Student: The target is an anti-sigma factor antagonist: MNINLDLEIIDDQLSKKLLLSGEIDAYTAPKLKEALLPLTKETGKEVIVDLENVKYMDSTGLGVFISALKSSKEHNSSFKLINLQERVERLFKITSLDKIMTIENSLRGGNK

The starting binder is a nanobody: EVQLLESGGGLVQPGGSLRLSCAASGFNFSDELMYWVRQAPGKGPEWVSTIFGDIGLPYYADSVKGRFTISRDNSKNTLYLQMNSLRAEDTAVYYCAKVLYDDGLDLSEYRGQGTLVTVSS

Predicted complex (target, then binder):
């Protein structure tokens, strides 16, 4: 079983952007959590997770992103998700977590 | 086979309280995000509250925040919704729900039969 999640952090003075590629599930969620939660603890920064190259996510991934949102509120940082593919976006919509998470899907999510 | 069985609905006066239960079977309950959805007569479904896994991290719609409490007992495979300070606009059929993960790319919602809550004087 070859289950991979690759991640890259792009840090600038106003934001930290986490680029993800692969799949988010119980096998990869610990790696994601270890990379993401520390980013949310820096006061005054915006944390952006780019999901353009993530084809699959289950509820363990939702749990990581919700934990990151809670941490960002506790540390007065901001947190958003961008470029969700259709399946991943549907998971947020089915669970109604799109109502509490900031999601920006400009060109890819504009017309359904 | 996934089953969700809601109970605890009934007729209550405004300001009253009810506790809904949802008995779950056929899946690993302790790993699953669970949520409540309600549907008032003549309206579409409205999300009420979500609770994550065994850590019990809850989220609520603004319309119920401060009045409703979602909880779970993983040892009994049961989801709860404590509803306090009930209002007429809370009248609805309440469903507990989970995401179904099919093979391939399909996702859907599974919800039970629902339990009717009527808030009326």
């Amino acid at each position: 079983m070859n289950i991979n999640l690759d991640l890259e952090i792009i840090d600038d003075q106003l934001s930290k952007k986490l680029l993800l590629s692969g799949e988010i599930d119980a096998y990869t969620a610990p790696k994601l959590k270890e990379a993401l939660l520390p980013l949310t603890k820096e006061t005054g920064k915006e944390v952006i997770v780019d999901l353009e190259n993530v084809k699959y996510m289950d509820s363990t991934g939702l749990g990581v992103f919700i934990s990151a949102l809670k941490s960002s509120k506790e540390h007065n940082s901001s947190f958003k998700l961008i470029n969700l593919q259709e399946r991943v976006e549907r998971l947020f919509k089915i669970t109604s977590l799109d109502k509490i998470m900031t999601i920006e899907n400009s060109l890819r999510g504009g017309n359904k | 086979e996934v089953q969700l069985l809601e109970s605890g609905g009934g007729l209550v006066q405004p300001g009253g309280s009810l506790r809904l239960s949802c008995a779950a079977s056929g899946f690993n309950f302790s790993d699953e995000l669970m949520y409540w959805v309600r549907q008032a007569p003549g309206k579409g479904p409205e999300w009420v509250s979500t609770i994550f896994g065994d850590i019990g991290l809850p989220y609520y719609a603004d319309s119920v925040k401060g009045r409703f409490t979602i909880s779970r007992d993983n040892s009994k495979n049961t989801l709860y919704l404590q509803m306090n300070s009930l209002r007429a606009e809370d009248t609805a059929v309440y469903y507990c729900a989970k995401v179904l993960y099919d093979d391939g790319l399909d996702l859907s919602e599974y919800r039970g039969q629902g339990t009717l809550v009527t808030v009326s004087s």

Where do they meet?

Tutor: On a mostly helical site, spanning target K55 to K73 and R87 to I100, plus K33. It mixes hydrophobic side chains, such as I66 and L91, with lysines and arginines. Numbering runs sequentially along each chain, without an antibody scheme. All structures and outcomes here are computed, not measured.

Student: In the first round, will Y35L+V99S+L107V let the binder engage the target more strongly?

Tutor: No, far less strongly, by prediction. Binder Y35 originally hydrogen-bonds to the backbone of target I94, while V99 and L107 rest against target L91. Smaller side chains may leave gaps, but the variant has no reliable pose to check.

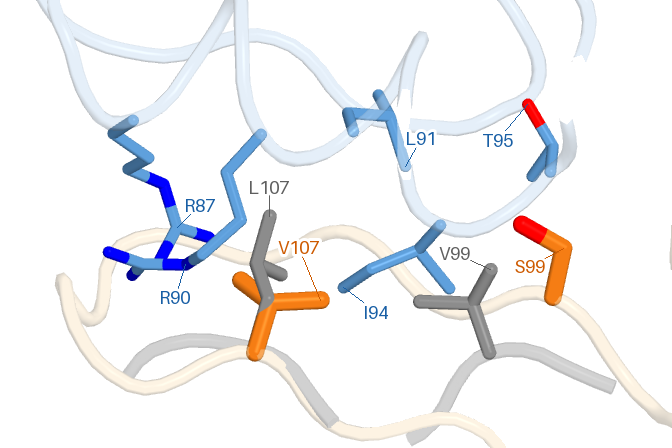
L107V and V99S are overlaid on the earlier pose near target R87 and L91, with old side chains gray, new ones orange and target residues blue. Dashes in these pictures mark polar contacts in a single prediction; the description keeps to bonds found in a majority of the models.

Student: Weaker or stronger: the binder with I55E+L107Y?

Tutor: Neither, in the prediction. Binder Y107 trades contact with target R90 for Y56 and a hydrogen bond to the M57 backbone. Binder E55 only grazes target K33, and binder Y35 loses its packing against target I94. Gains and losses may cancel, and the starting design stays.

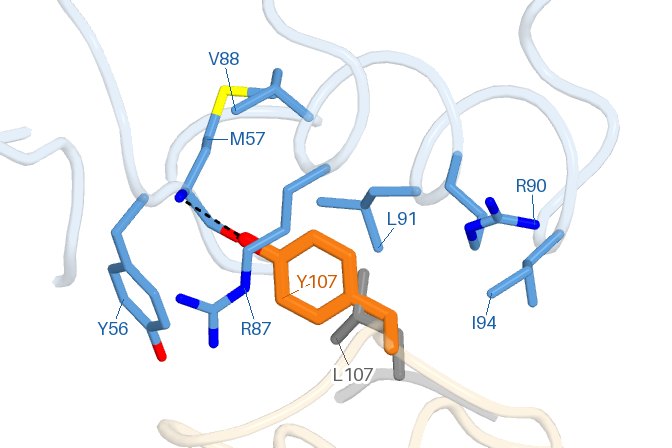
L107Y is shown with target Y56, M57 and R90.

Student: Is L33Y+F52R+G104N worth synthesizing for tighter binding?

Tutor: No, it is expected to bind far worse. Binder L33 lies against target T95, F52 against a largely hydrophobic patch around target I66, and the G104 backbone bonds to target R87. Added bulk or charge could interfere, but the variant cannot be placed with confidence.

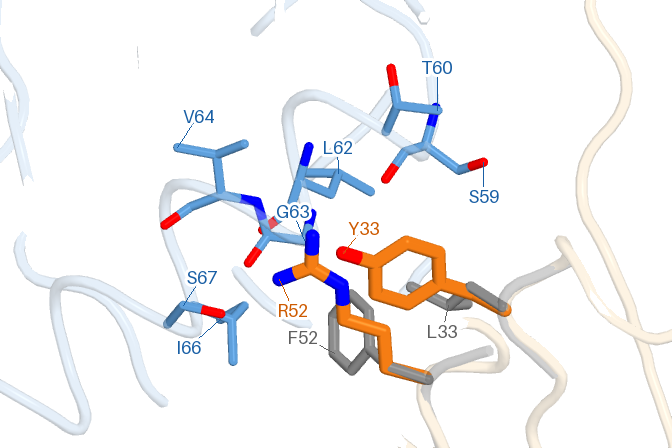
F52R and L33Y are overlaid on the earlier pose near target S59, L62 and I66.

Student: Does binding survive D31I+L57I+L107Y intact?

Tutor: Yes, and predicted binding improves, making this the best design so far. Binder I57 keeps target K70 and adds I66, a natural partner for isoleucine. Y107 again reaches target Y56 and M57, while position 31 still just brushes target S59. Since L107Y also appears in a neutral variant, it cannot simply take the credit.

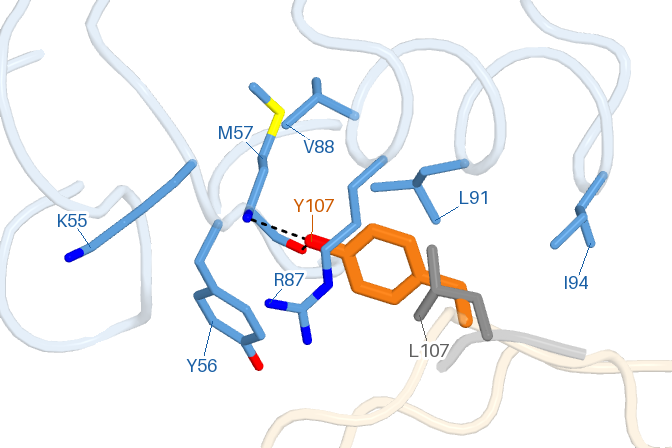
L107Y is shown with target Y56, M57 and L91.

Student: Building on that, will D106N+Y107F make it engage more strongly?

Tutor: No, modelled binding is far weaker, with no dependable pose. The mutations remove the charge binder D106 pairs with target R90, and the Y107 hydroxyl that presumably bonds to target M57. Either loss could matter.

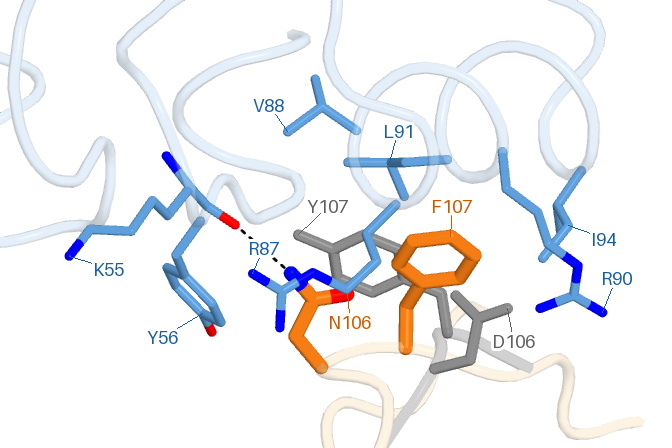
Y107F and D106N are shown with target Y56, R87 and R90.

Student: Weaker or stronger with F52A+V99Y+Y107F?

Tutor: Far weaker, as predicted. Alanine removes the ring lying against target I66 and L97, tyrosine may crowd target L91, and binder 107 again loses its hydroxyl. Without a trustworthy pose, the cause stays open.

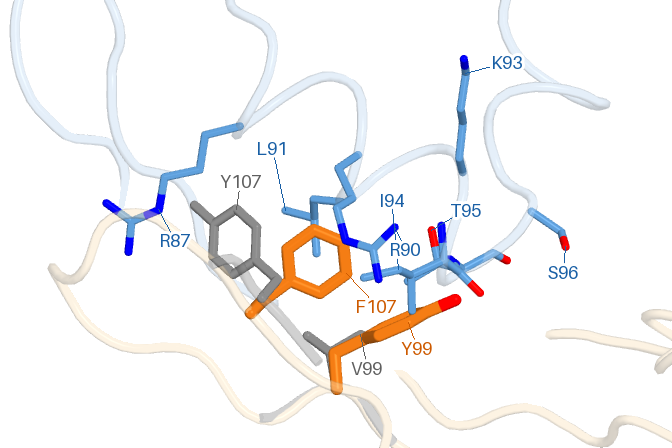
Y107F and V99Y are overlaid on the earlier pose near target L91, I94 and T95.

Student: Is I55E+L105G worth making?

Tutor: Yes, likely: predicted binding is tighter, and both mutations carry forward. Where binder I55 only skims target S67, E55 hydrogen-bonds to it and forms a salt bridge with target K33. G105 keeps the backbone bond to target R87. The charge pair plausibly helps, though it does not form in round two, so context seems important.

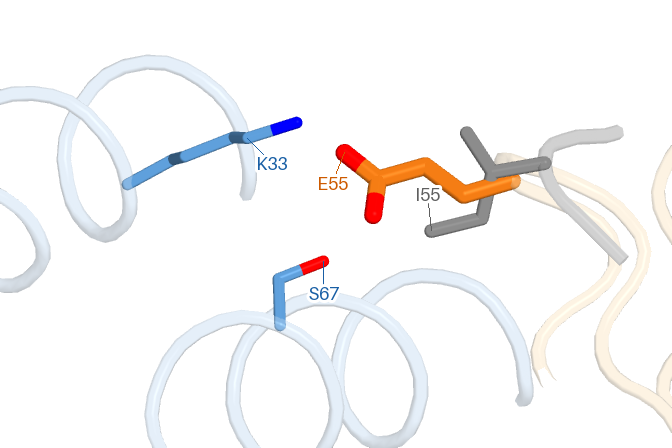
I55E is shown with target K33 and S67.

Student: Does binding survive F52I+Y107R?

Tutor: No, it is predicted to weaken greatly, leaving no clear pose. The binder gives up rings that contact target I66 and Y56, and an arginine near target R87 and R90 may be repelled.

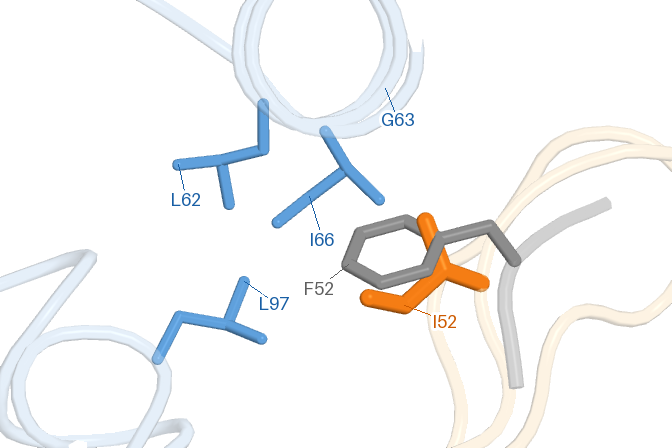
F52I is shown with target L62, G63, I66 and L97.

Student: Will V99L+D106N let it engage more strongly?

Tutor: No, far less strongly in the model. Binder L99 reaches beyond target L91 to I94 and T95, but N106 loses the salt bridge to target R90, and binder Y101 stops packing against target S59 and L91. The added contacts apparently cannot repay those losses.

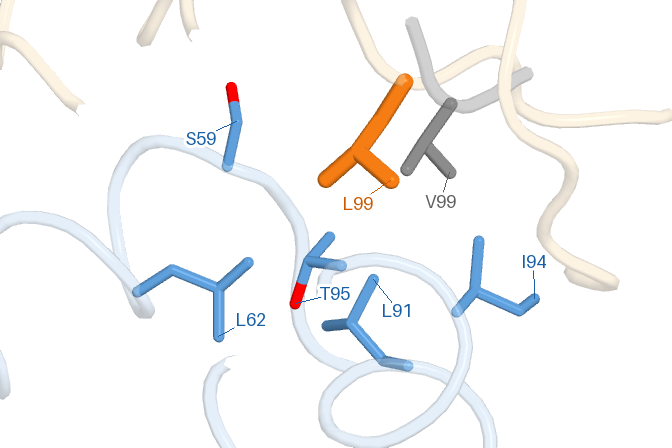
V99L is shown with target L91, I94 and T95.

Student: Weaker or stronger with E32S+L33T?

Tutor: Much weaker, by prediction. Binder E32 hardly meets the target, but L33 contacts target T95 and bonds through its backbone to target S59. Shorter, more polar threonine may fill that space poorly, though the variant's placement is uncertain.

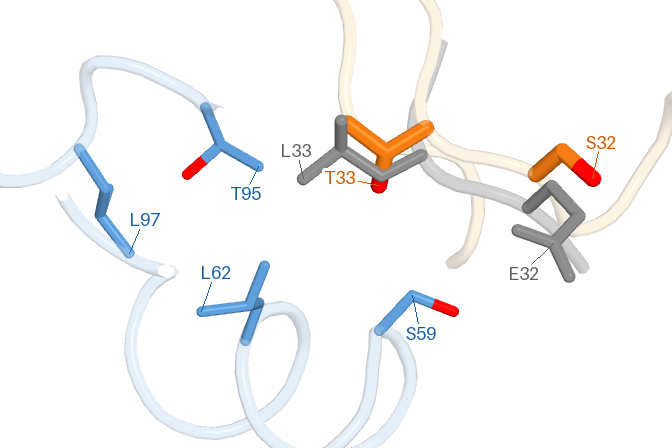
L33T and E32S are shown with target S59, L62 and T95.

Student: Is Y107M+E109M worth synthesizing?

Tutor: No, its computed binding is far worse. Binder M107 picks up target R90 and I94 but lets go of Y56 and the M57 backbone, while position 109 stays marginal. Binder L33 and E55 also lose hydrogen bonds. Flexible methionine seems a poor substitute for a ring with a polar tip.

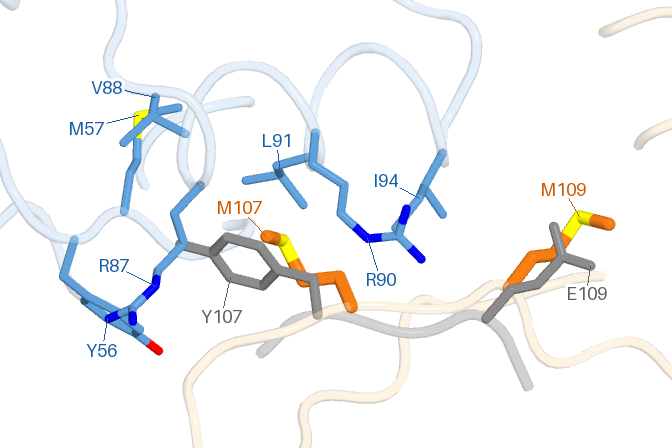
Y107M and E109M are shown with target Y56, R90 and I94.

Student: Does binding survive L33R+S108F?

Tutor: No, predicted binding falls sharply, and no convincing pose emerges. Arginine may bury a charge where binder L33 meets target T95. S108 only brushes target I94, but a bulky replacement could also interfere.

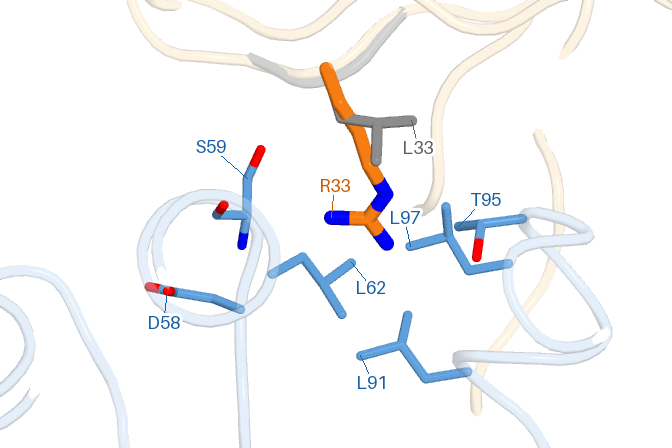
L33R is overlaid on the earlier pose near target S59, L62 and T95.

Student: Will I31S+L33V+G104S strengthen engagement?

Tutor: No, it is predicted to weaken it. Binder V33 touches target S59 and L62 but loses leucine's T95 contact and backbone bond to S59, which may explain the drop. Neither new serine makes much contact.

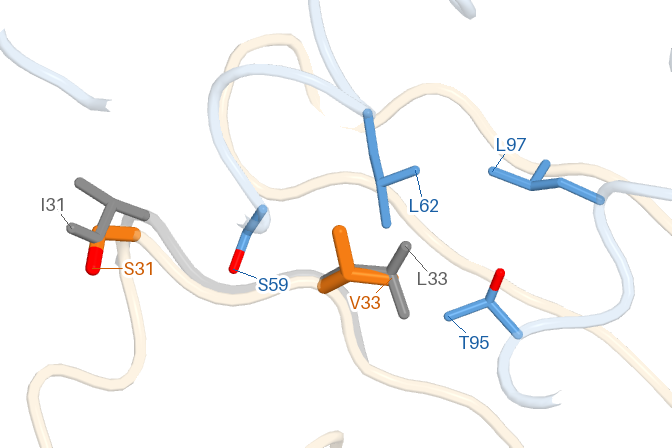
L33V and I31S are shown with target S59, L62 and T95.

Student: Weaker or stronger with L33S+Y107W?

Tutor: Far weaker, says the prediction, with no settled pose. Serine removes hydrophobic bulk beside target T95, and tryptophan may be unable to reproduce tyrosine's bond to target M57.

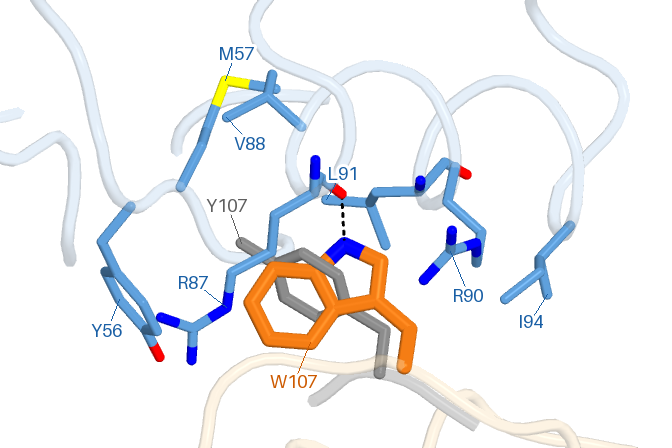
Y107W is shown with target Y56, M57 and L91.

Student: Is I31Q+E32S+Y59L worth making?

Tutor: No, it is expected to bind far worse. Binder L59 still meets target I66 and I100, and positions 31 and 32 have little contact before or after. Binder L33 loses its bond to target S59, but the contacts hardly explain so large a fall.

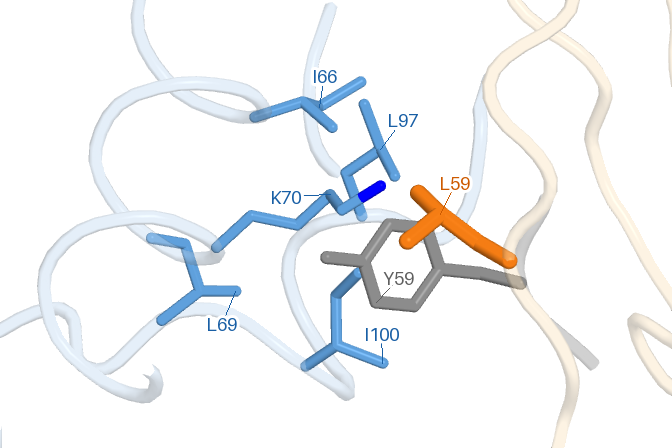
Y59L is shown with target I66, L69 and I100.

Student: Does binding survive Y35F+F52N?

Tutor: Yes, and it improves in the model, giving a new best design so far. Binder N52 gives up target L62 and L97, keeps I66, and hydrogen-bonds to the G63 backbone. Glycine leaves a helix's backbone accessible, which may suit a small amide. Binder F35 rests on target T95, where Y35 only grazed I94. Either mutation could drive the gain.

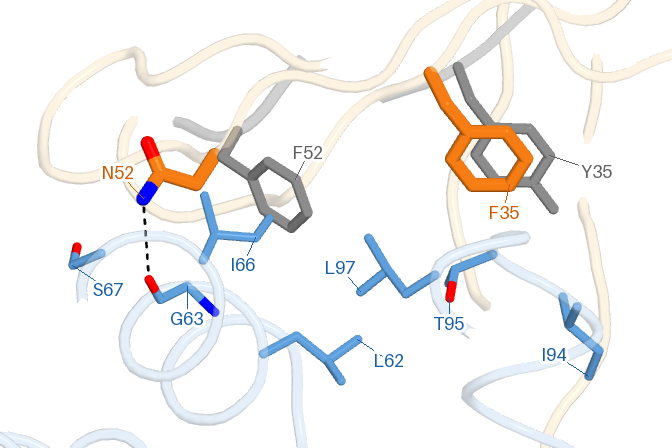
F52N and Y35F are shown with target G63, I66 and T95.

Student: Will L33H+Y107H let that design engage more strongly?

Tutor: No, less strongly, by prediction. Binder H33 keeps most of leucine's contacts, trading target I66 for L97. H107 retains target Y56 and L91 but loses the M57 bond, and binder D106 loses its salt bridge to target R90. Those polar losses may be responsible.

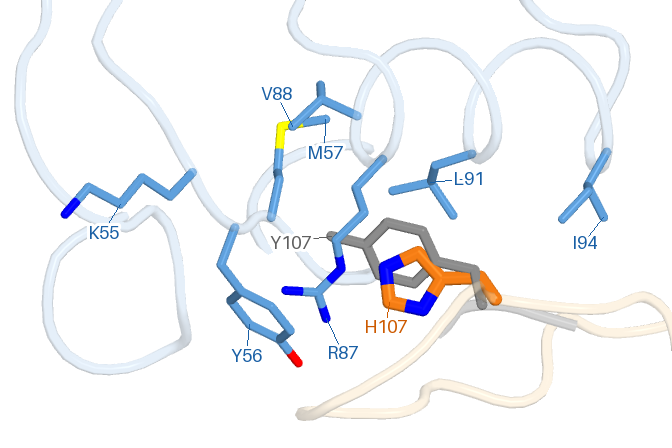
Y107H is shown with target Y56, M57 and L91.

Student: Weaker or stronger with E32T+Y59W?

Tutor: Weaker, the model suggests. Binder W59 reaches target K73 but loses I66 and tyrosine's hydrogen bond to the K70 backbone. Binder position 32 stays peripheral, so the larger ring is the likelier cause.

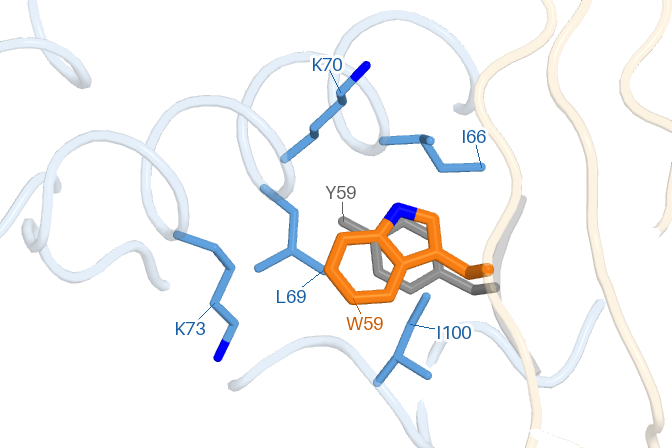
Y59W is shown with target I66, K70 and K73.

Student: Which design ranks highest overall?

Tutor: The one carrying D31I+Y35F+F52N+I55E+L57I+L105G+L107Y, which has a confidently modelled interface and is predicted to bind far better than the start: EVQLLESGGGLVQPGGSLRLSCAASGFNFSIELMFWVRQAPGKGPEWVSTINGDEGIPYYADSVKGRFTISRDNSKNTLYLQMNSLRAEDTAVYYCAKVLYDDGGDYSEYRGQGTLVTVSS

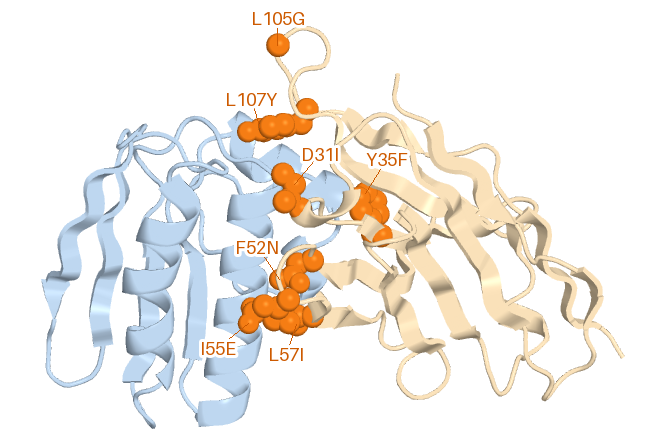
The final complex shows the target in pale blue and the binder in pale orange, with side chains that differ from the start as orange spheres.

Student: So what does this target want from a binder?

Tutor: The predictions favor hydrophobic packing secured by hydrogen bonds to the target's backbone. Binder Y107, Y101 and Y59 provide both, bonding to target M57, S59 and K70 respectively, while the small amide of N52 reaches target G63. Nonpolar binder L33, F35, I57 and V99 cover target L62, I66, L91 and T95. Acidic side chains suit the basic edges, with binder E55 facing target K33 and D106 facing target R87 and R90.

The predictions disfavor replacing binder L33, Y59 or Y107, resizing V99, or neutralizing D106. Every round combines mutations, however, so each single-position preference remains an inference.